# Designing a minibinder for a gamma-butyrobetaine hydroxylase-like domain

The target is a gamma-butyrobetaine hydroxylase-like N-terminal domain-containing protein from the FCB group.

Target sequence: MNREPSLSDIEVSRDRGTMGLSWDDGLSQEVRLDDLRRLCPCAVCEGNRAAQTTDELHMITADELGASAGVRDVIPVGRYAIQIRWEDGHDTGIFTYTYLRSLGTAVS

Starting binder sequence: SMLMEIIELIFEFFPEEADEMAEEMGSKEAAIDFMMRTMEENEDEIVANYKRASSRIQLENMLAQVLHMLEKRFEEYKNQ

Structure prediction before any mutation:
Amino acid sequence: MNREPSLSDIEVSRDRGTMGLSWDDGLSQEVRLDDLRRLCPCAVCEGNRAAQTTDELHMITADELGASAGVRDVIPVGRYAIQIRWEDGHDTGIFTYTYLRSLGTAVS
Amino acid sequence: SMLMEIIELIFEFFPEEADEMAEEMGSKEAAIDFMMRTMEENEDEIVANYKRASSRIQLENMLAQVLHMLEKRFEEYKNQ
């Protein structure tokens, strides 16, 4: 009614390259780790995406970054988000539950 | 000011977290003062990100980043 859904469970699959998201309203979703890394909401990543809309000055291709996005750690942030610490050292991304849910794909 | 607008939005989007900080600091006014002083250290970047947010989701993401930074700084402040 008046509260955004919270995550009840997270399952990272290295074999599938995905994060499984179980929500407390019963929805289960999956999202590719490569997509999470590419769509990181931190200020640097948002700035880079804004710059890319005008040309291809980004030196690293999506294939090079997305081929092996790895998660080192997932840390809860309050009751509203998670922080993902990536194997490449990137750790400034705070993914709100609203944002995560908008990125996920429902699974049966 | 623009920082004050952002603080007001933090109380709107994340009221439980902001109210908890206000309770721990003894008042909403004390919490706002702390947030303002802390945000001023990176004001240009924070304001730029605020201006870049063009959807409610982007705004929420931006506010969550600021709130997380504020929460980390508050924990450091409490340990001094």

All structures and binding outcomes here are computational predictions, and none comes from an assay.

## Design 1: F14Y+I57L

Predicted affinity following F14Y+I57L turns out about the same. In a binder loop, tyrosine rests against target Y80 as phenylalanine does. On helix 4, leucine keeps isoleucine's contact with target Y99 and also reaches T98. Both changes preserve side-chain character, which may explain the tolerance. The starting binder remains the parent sequence, on which the next changes are made.

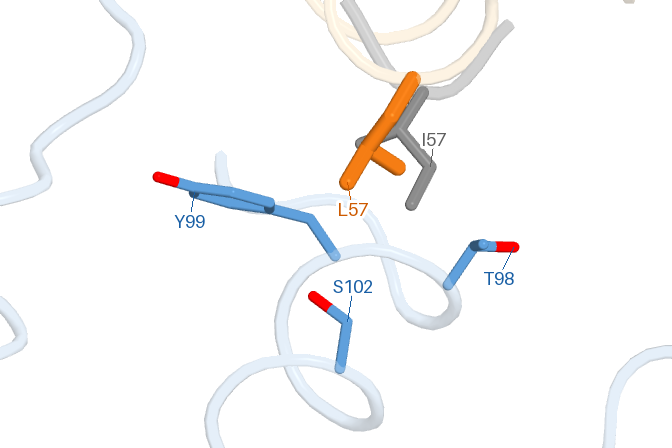
I57L beside target T98, Y99 and S102, with the old side chain gray, the new one orange and target residues blue. Each close-up shows one of several predicted models, with close polar atoms joined by dashes; the text counts only contacts that most of the models share.

## Design 2: E16D+E60F

From what the model says, E16D+E60F likely diminishes binding greatly. In the parent sequence, E16 on helix 2 forms a salt bridge with target R79, while E60 on helix 4 hydrogen-bonds to target T96 and T98. Aspartate has less reach, and phenylalanine is bulky and cannot make those bonds. Either could be responsible, but the variant has no reliable placement to inspect. Neither change is kept.

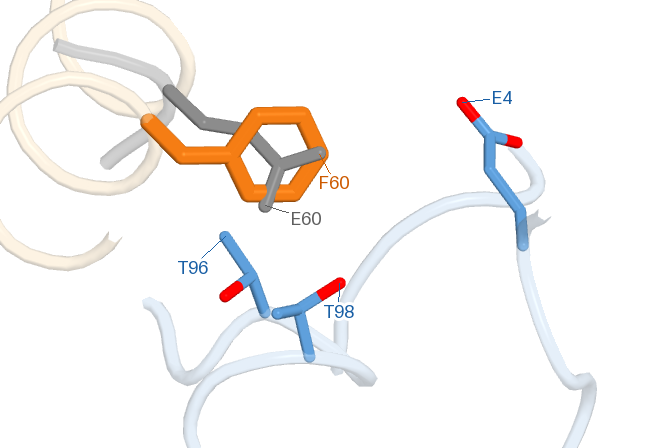
E60F with target E4, T96 and T98.

## Design 3: E17D+Q65E

If E17D+Q65E is applied, binding is expected to go up. On helix 2, E17 packs against target Y80. The shorter aspartate does too, and adds packing, a salt bridge and a backbone hydrogen bond with target R79, while binder E16 gives up its own bridge and simply lies against R79.

On helix 4, Q65 touches target C42 and bonds to the backbone of P41 and A43. Glutamate, lacking a side-chain donor, keeps only the A43 bond. The new contacts thus point to D17, though the changes are not separated. This design becomes the parent sequence.

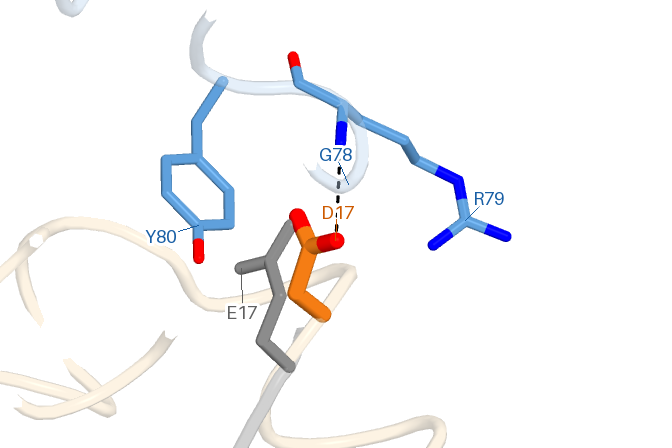
E17D with target G78, R79 and Y80.

## Design 4: T38I+E71S

Introducing T38I+E71S is predicted to raise binding. Position 38 on helix 3 has no lasting target contact as either residue. On helix 4, serine loses the hydrogen bond from E71 to target Y80, and binder D17 stops packing against target R79. These losses do not explain the gain, but they suggest the E71 bond is dispensable. Both changes carry forward.

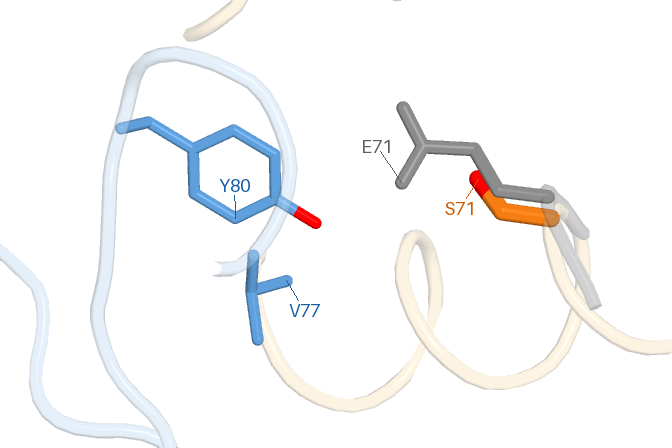
E71S with target V77 and Y80.

## Design 5: D17E+D33E

Modelled affinity following D17E+D33E turns out lower. Like D17, E17 bonds to the backbone of target R79 and lies against Y80, and binder E16 trades packing on R79 for a salt bridge. Position 33 on helix 3 stays out of the interface. The contacts reveal little, although glutamate's extra methylene may make the same bond costlier to hold. The parent sequence stands.

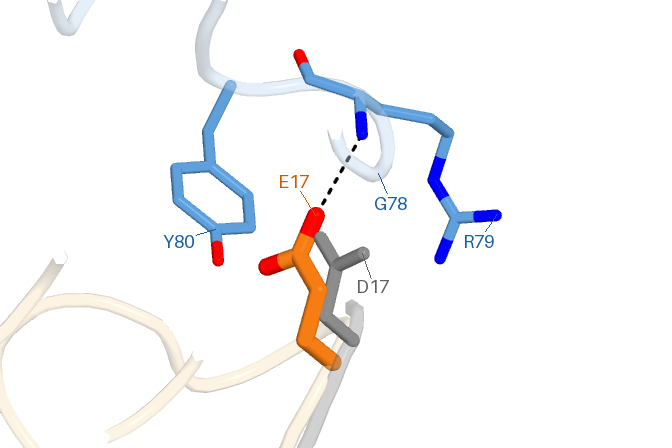
D17E with target G78, R79 and Y80.

## Design 6: E5R+A30E

According to the model, E5R+A30E likely has little effect on binding. The changes reverse a charge on helix 1 and add one on helix 3, but neither position engages the target before or after. They are not retained.

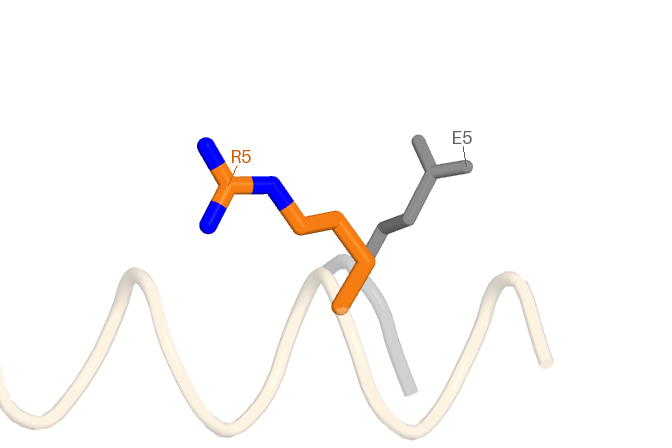
E5R, with no target residue near enough to be drawn.

## Design 7: R52V+Q58Y

If R52V+Q58Y is applied, predicted binding goes down sharply. Position 52 on helix 3 holds no steady target contact in either this design or the parent sequence. On helix 4, Q58 only grazes target E46, whereas tyrosine packs against it. The ring may hinder that carboxylate's access to water, or valine may weaken the helix. Despite the added contact, the pair is dropped.

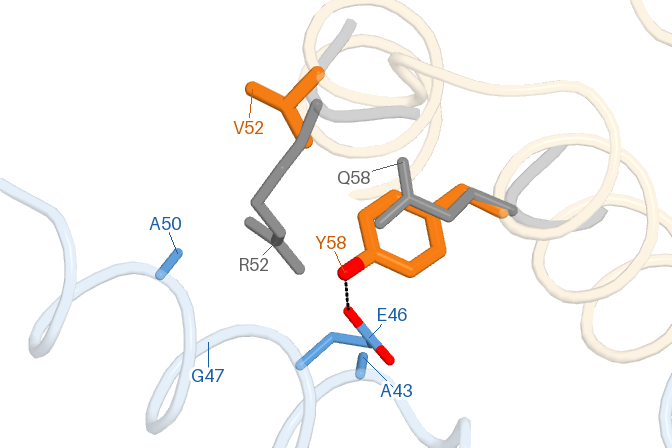
Q58Y and R52V with target A43, E46, G47 and A50.

## Design 8: D17E+M36Q

Introducing D17E+M36Q lowers computed binding. E17 preserves the aspartate's contacts with target R79 and Y80, and position 36 on helix 3 remains uninvolved. Binder E65 even gains packing against target C42 and A43. The contacts do not account for the decline, but D17E is shared with design 5. The parent sequence is unchanged.

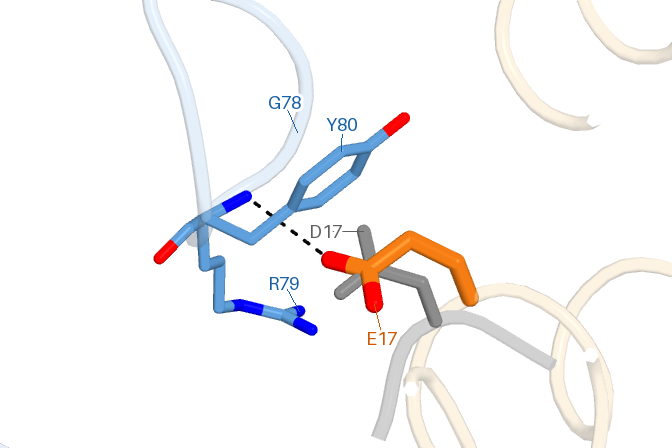
D17E beside target G78, R79 and Y80.

## Design 9: F14M+Q58H

Affinity following F14M+Q58H is predicted to be lower. Methionine still meets target Y80, though a flexible chain may fit it less well than a ring. Histidine loses the faint contact of Q58 with target E46. Elsewhere, the hydrogen bond to target T96 passes from binder E60 to N61, E60 approaches the like-charged target E4, and binder E65 loses its bond to target A43. Helix 4 may therefore sit less favorably. Both changes are discarded.

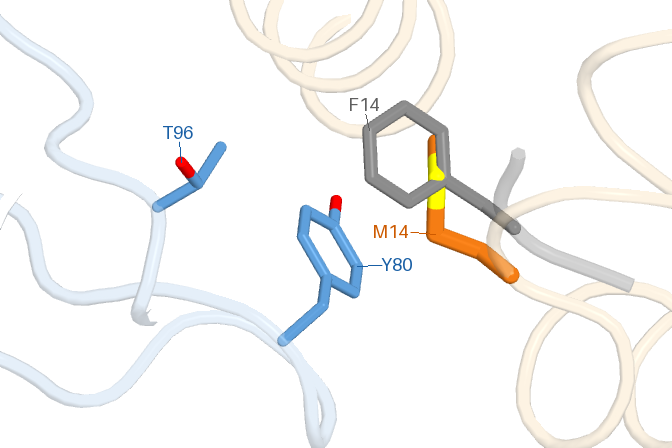
F14M with target Y80 and T96.

## Design 10: D17E+E76K

The model indicates that D17E+E76K likely diminishes binding. E17 keeps the contacts of D17 and adds a salt bridge to target R79, while binder E16 loses its packing there. Position 76, late in helix 4, is outside the interface with either charge. The recurring decline with different partners suggests that length matters at position 17, even when a salt bridge forms. The parent sequence is retained.

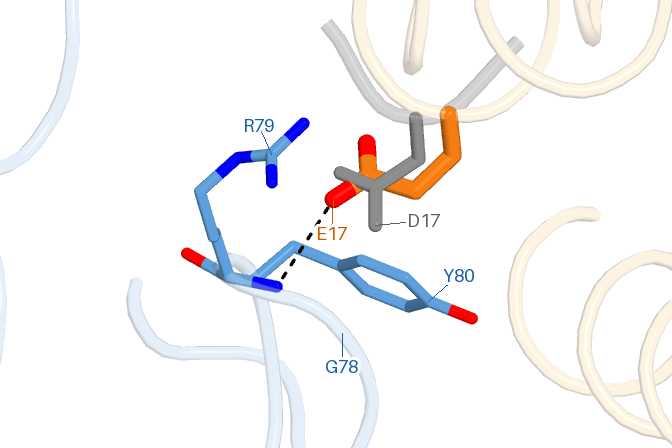
D17E near target G78, R79 and Y80.

## Design 11: D17A+A64Y

With D17A+A64Y applied, binding is expected to fall steeply. Alanine cannot supply the side-chain hydrogen bond from D17 to the backbone of target R79. On helix 4, the small A64 lies against target Y80, where a tyrosine may not have room. The model finds no convincing complex, so both explanations remain inferences. Neither change is adopted.

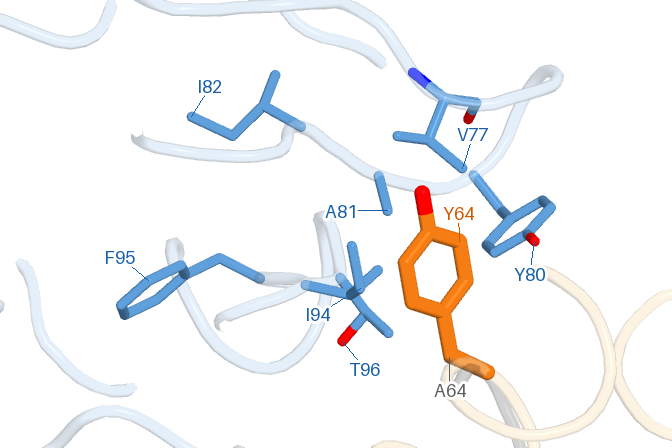
A64Y laid onto the earlier design's pose, with target V77, Y80, A81, I82, I94, F95 and T96.

## Design 12: E60Y+A64I

Introducing E60Y+A64I is predicted to lower binding greatly, and the binder's placement becomes uncertain. In the parent sequence, these positions lie one helical turn apart, with E60 against target T96 and T98 and A64 against Y80. Bulkier residues plausibly hold helix 4 away from that surface, as may also happen in designs 2 and 11. The pair is set aside.

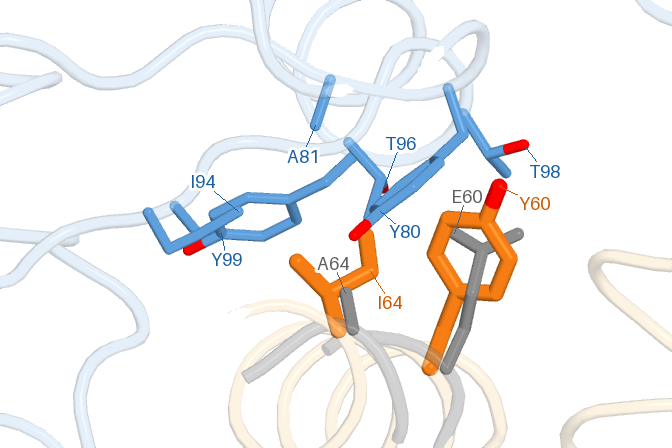
E60Y and A64I laid onto the earlier design's pose, with target Y80, A81, I94, T96, T98 and Y99.

## Design 13: D17P+I57E

Computed affinity following D17P+I57E turns out much lower. Proline still touches target Y80 but loses the bond to the R79 backbone, and it may distort helix 2. E57 stays against target Y99 and bonds to S102, placing a charge where a hydrophobic residue was.

Binder F14, E16 and Q58 gain contacts with target T96, R79 and E46, respectively. However, binder E60 loses its bond to target T98, and A64 leaves target Y80. The new polar contacts apparently cannot compensate, and the parent sequence stays.

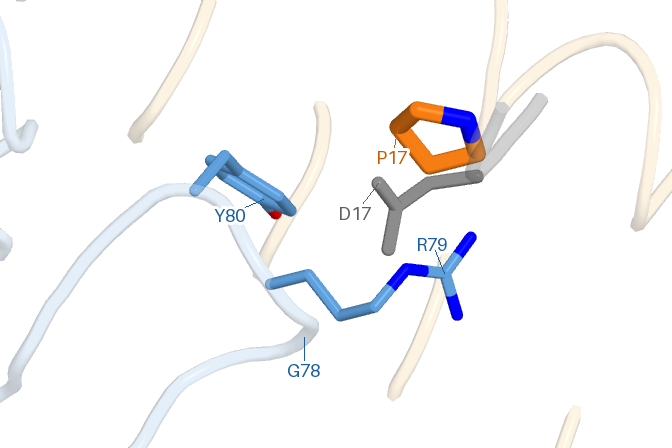
D17P with target G78, R79 and Y80.

## Design 14: D17E+E65Q

From the model's estimate, D17E+E65Q likely weakens binding. This reverses design 3. Q65 regains target C42 and the P41 backbone, binder E16 recovers its salt bridge to target R79, and E17 retains the contacts of D17. The added contacts do not explain the loss, which again accompanies glutamate at position 17. D17 and E65 remain in the parent sequence.

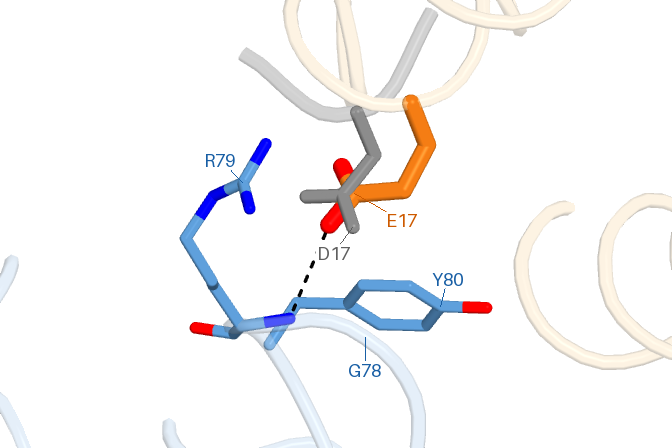
D17E alongside target G78, R79 and Y80.

## Design 15: F14I+D17R

If F14I+D17R is applied, modelled binding drops heavily. Isoleucine removes the ring that lies against target Y80, and arginine puts a long, positive side chain where aspartate bonds to the backbone of the positive target R79. Poorer packing and repulsion are both plausible, but no dependable bound arrangement emerges. The changes are not kept.

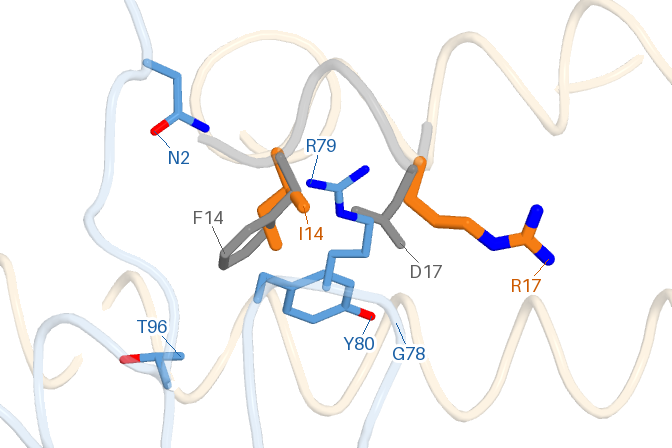
D17R and F14I with target N2, G78, R79, Y80 and T96.

## Design 16: K51L+E60G

Introducing K51L+E60G is expected to raise binding. Position 51 on helix 3 has no persistent target contact as either residue. Glycine gives up the packing and hydrogen bonds of E60 with target T96 and T98, and only brushes T96. Meanwhile, binder N61 bonds to target T96, and binder E65 packs against target C42.

Removing the side chain may let helix 4 settle more comfortably, consistent with the losses seen with aromatic residues here, although L51 could also contribute. This design becomes the parent sequence.

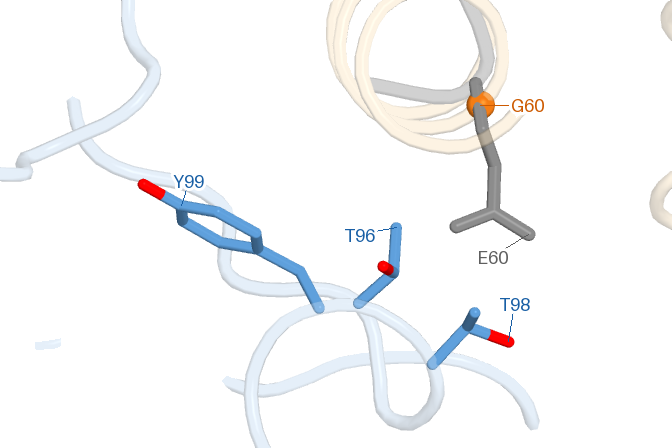
E60G with target T96, T98 and Y99.

## Design 17: N61M+L67I

Predicted affinity following N61M+L67I turns out far lower, with no trustworthy fit to the target. On helix 4, N61 packs against target P41 and Y99 and bonds to T96, whereas methionine is longer and nonpolar. L67 rests on target Y80, and isoleucine's branching could disturb that contact. The two effects cannot be separated, and both changes are dropped.

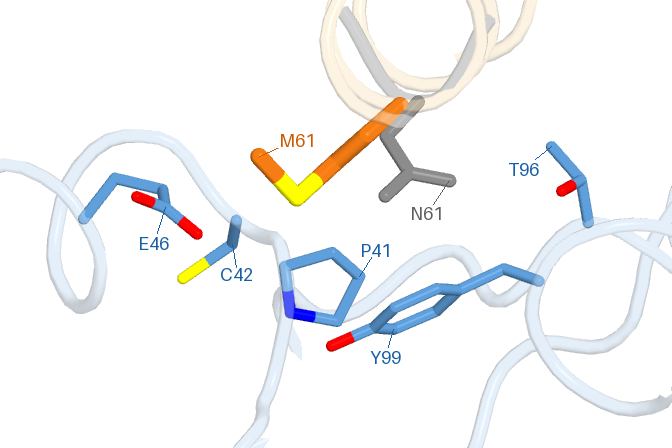
N61M laid onto the earlier design's pose, with target P41, C42, E46, T96 and Y99.

## Design 18: D17I+N61V

The model suggests that D17I+N61V likely diminishes binding severely. In the current parent sequence, D17 touches target G78 and Y80 and makes both a backbone bond and a salt bridge with R79, while N61 bonds to target T96. Branched hydrocarbons can supply none of these polar interactions, which may be why the complex cannot be placed with confidence. The parent sequence stands.

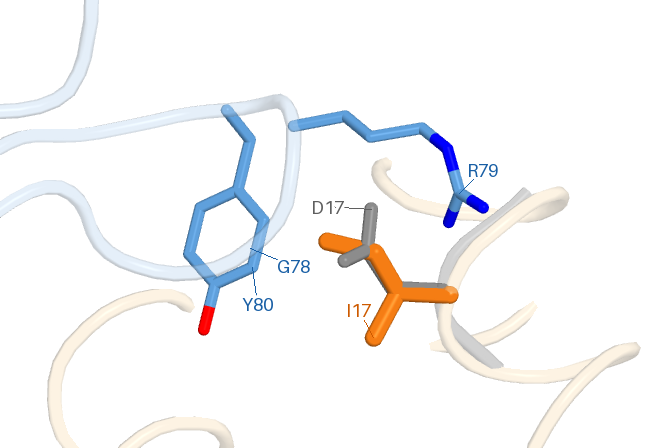
D17I laid onto the earlier design's pose, with target G78, R79 and Y80.

## Design 19: E5R+N49R

If E5R+N49R is applied, binding is predicted to go up. On helix 3, N49 scarcely reaches target A43. Arginine packs against A43, donates a hydrogen bond to the target's P41 backbone and forms a salt bridge with its E46, although binder N61 loses its bond to target T96. R5 remains away from the target and makes no apparent difference in design 6, so R49 is the likelier contributor. Both changes are kept.

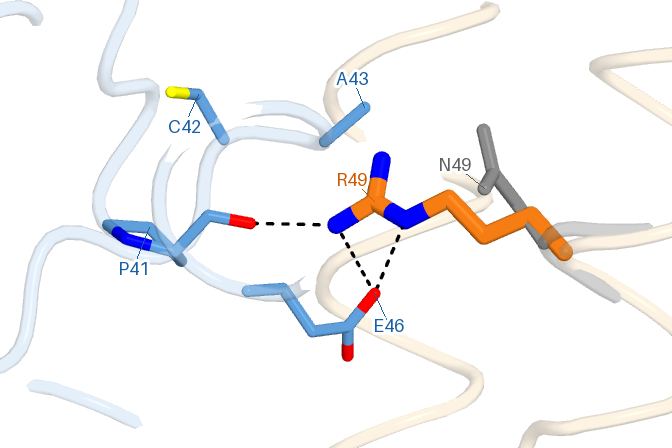
N49R with target P41, C42, A43 and E46.

## What the target wants from a binder

Design 19 is the best overall, carrying E5R+E17D+T38I+N49R+K51L+E60G+Q65E+E71S. Its interface is modelled with confidence, and its predicted binding is far better than that of the starting binder.

Final binder sequence: SMLMRIIELIFEFFPEDADEMAEEMGSKEAAIDFMMRIMEENEDEIVARYLRASSRIQLGNMLAEVLHMLSKRFEEYKNQ

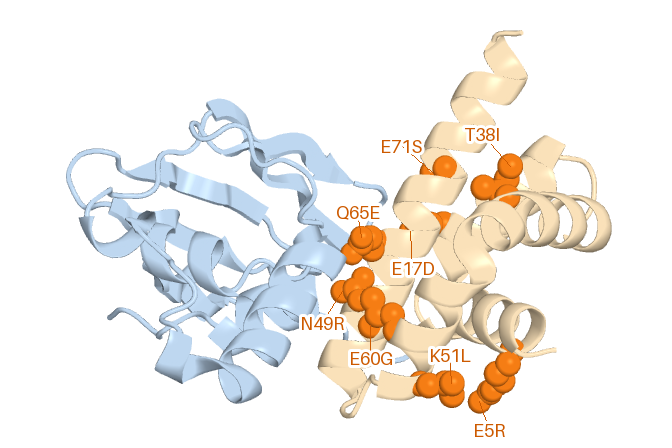
The final complex, with the target pale blue, the binder pale orange and side chains that differ from the start as orange spheres.

Around target G78, R79 and Y80, the predictions favor a short acid at binder position 17, with E16 packing against R79 and E20 forming a salt bridge to it. Target Y80 is also met by an aromatic residue at binder position 14, a small alanine at 64 and leucine at 67. Nearby, binder H68 covers target V77 and I94.

Against target T96, T98 and Y99, the predictions favor glycine at binder position 60, a hydrophobic isoleucine or leucine at 57, and the compact, polar N61, which also touches target P41. The target's P41 to E46 stretch suits polar partners: binder R49 reaches the P41 backbone and E46, Q58 bonds to E46, and E65 bonds to the A43 backbone.

The predictions disfavor bulk at binder positions 60 and 64, nonpolar residues at 61, rings at 58, a charge at 57, loss of the ring at 14, and every replacement tried for D17, including glutamate. Because all changes come in pairs, these preferences are inferred, and they are best supported where a pattern repeats with different partners.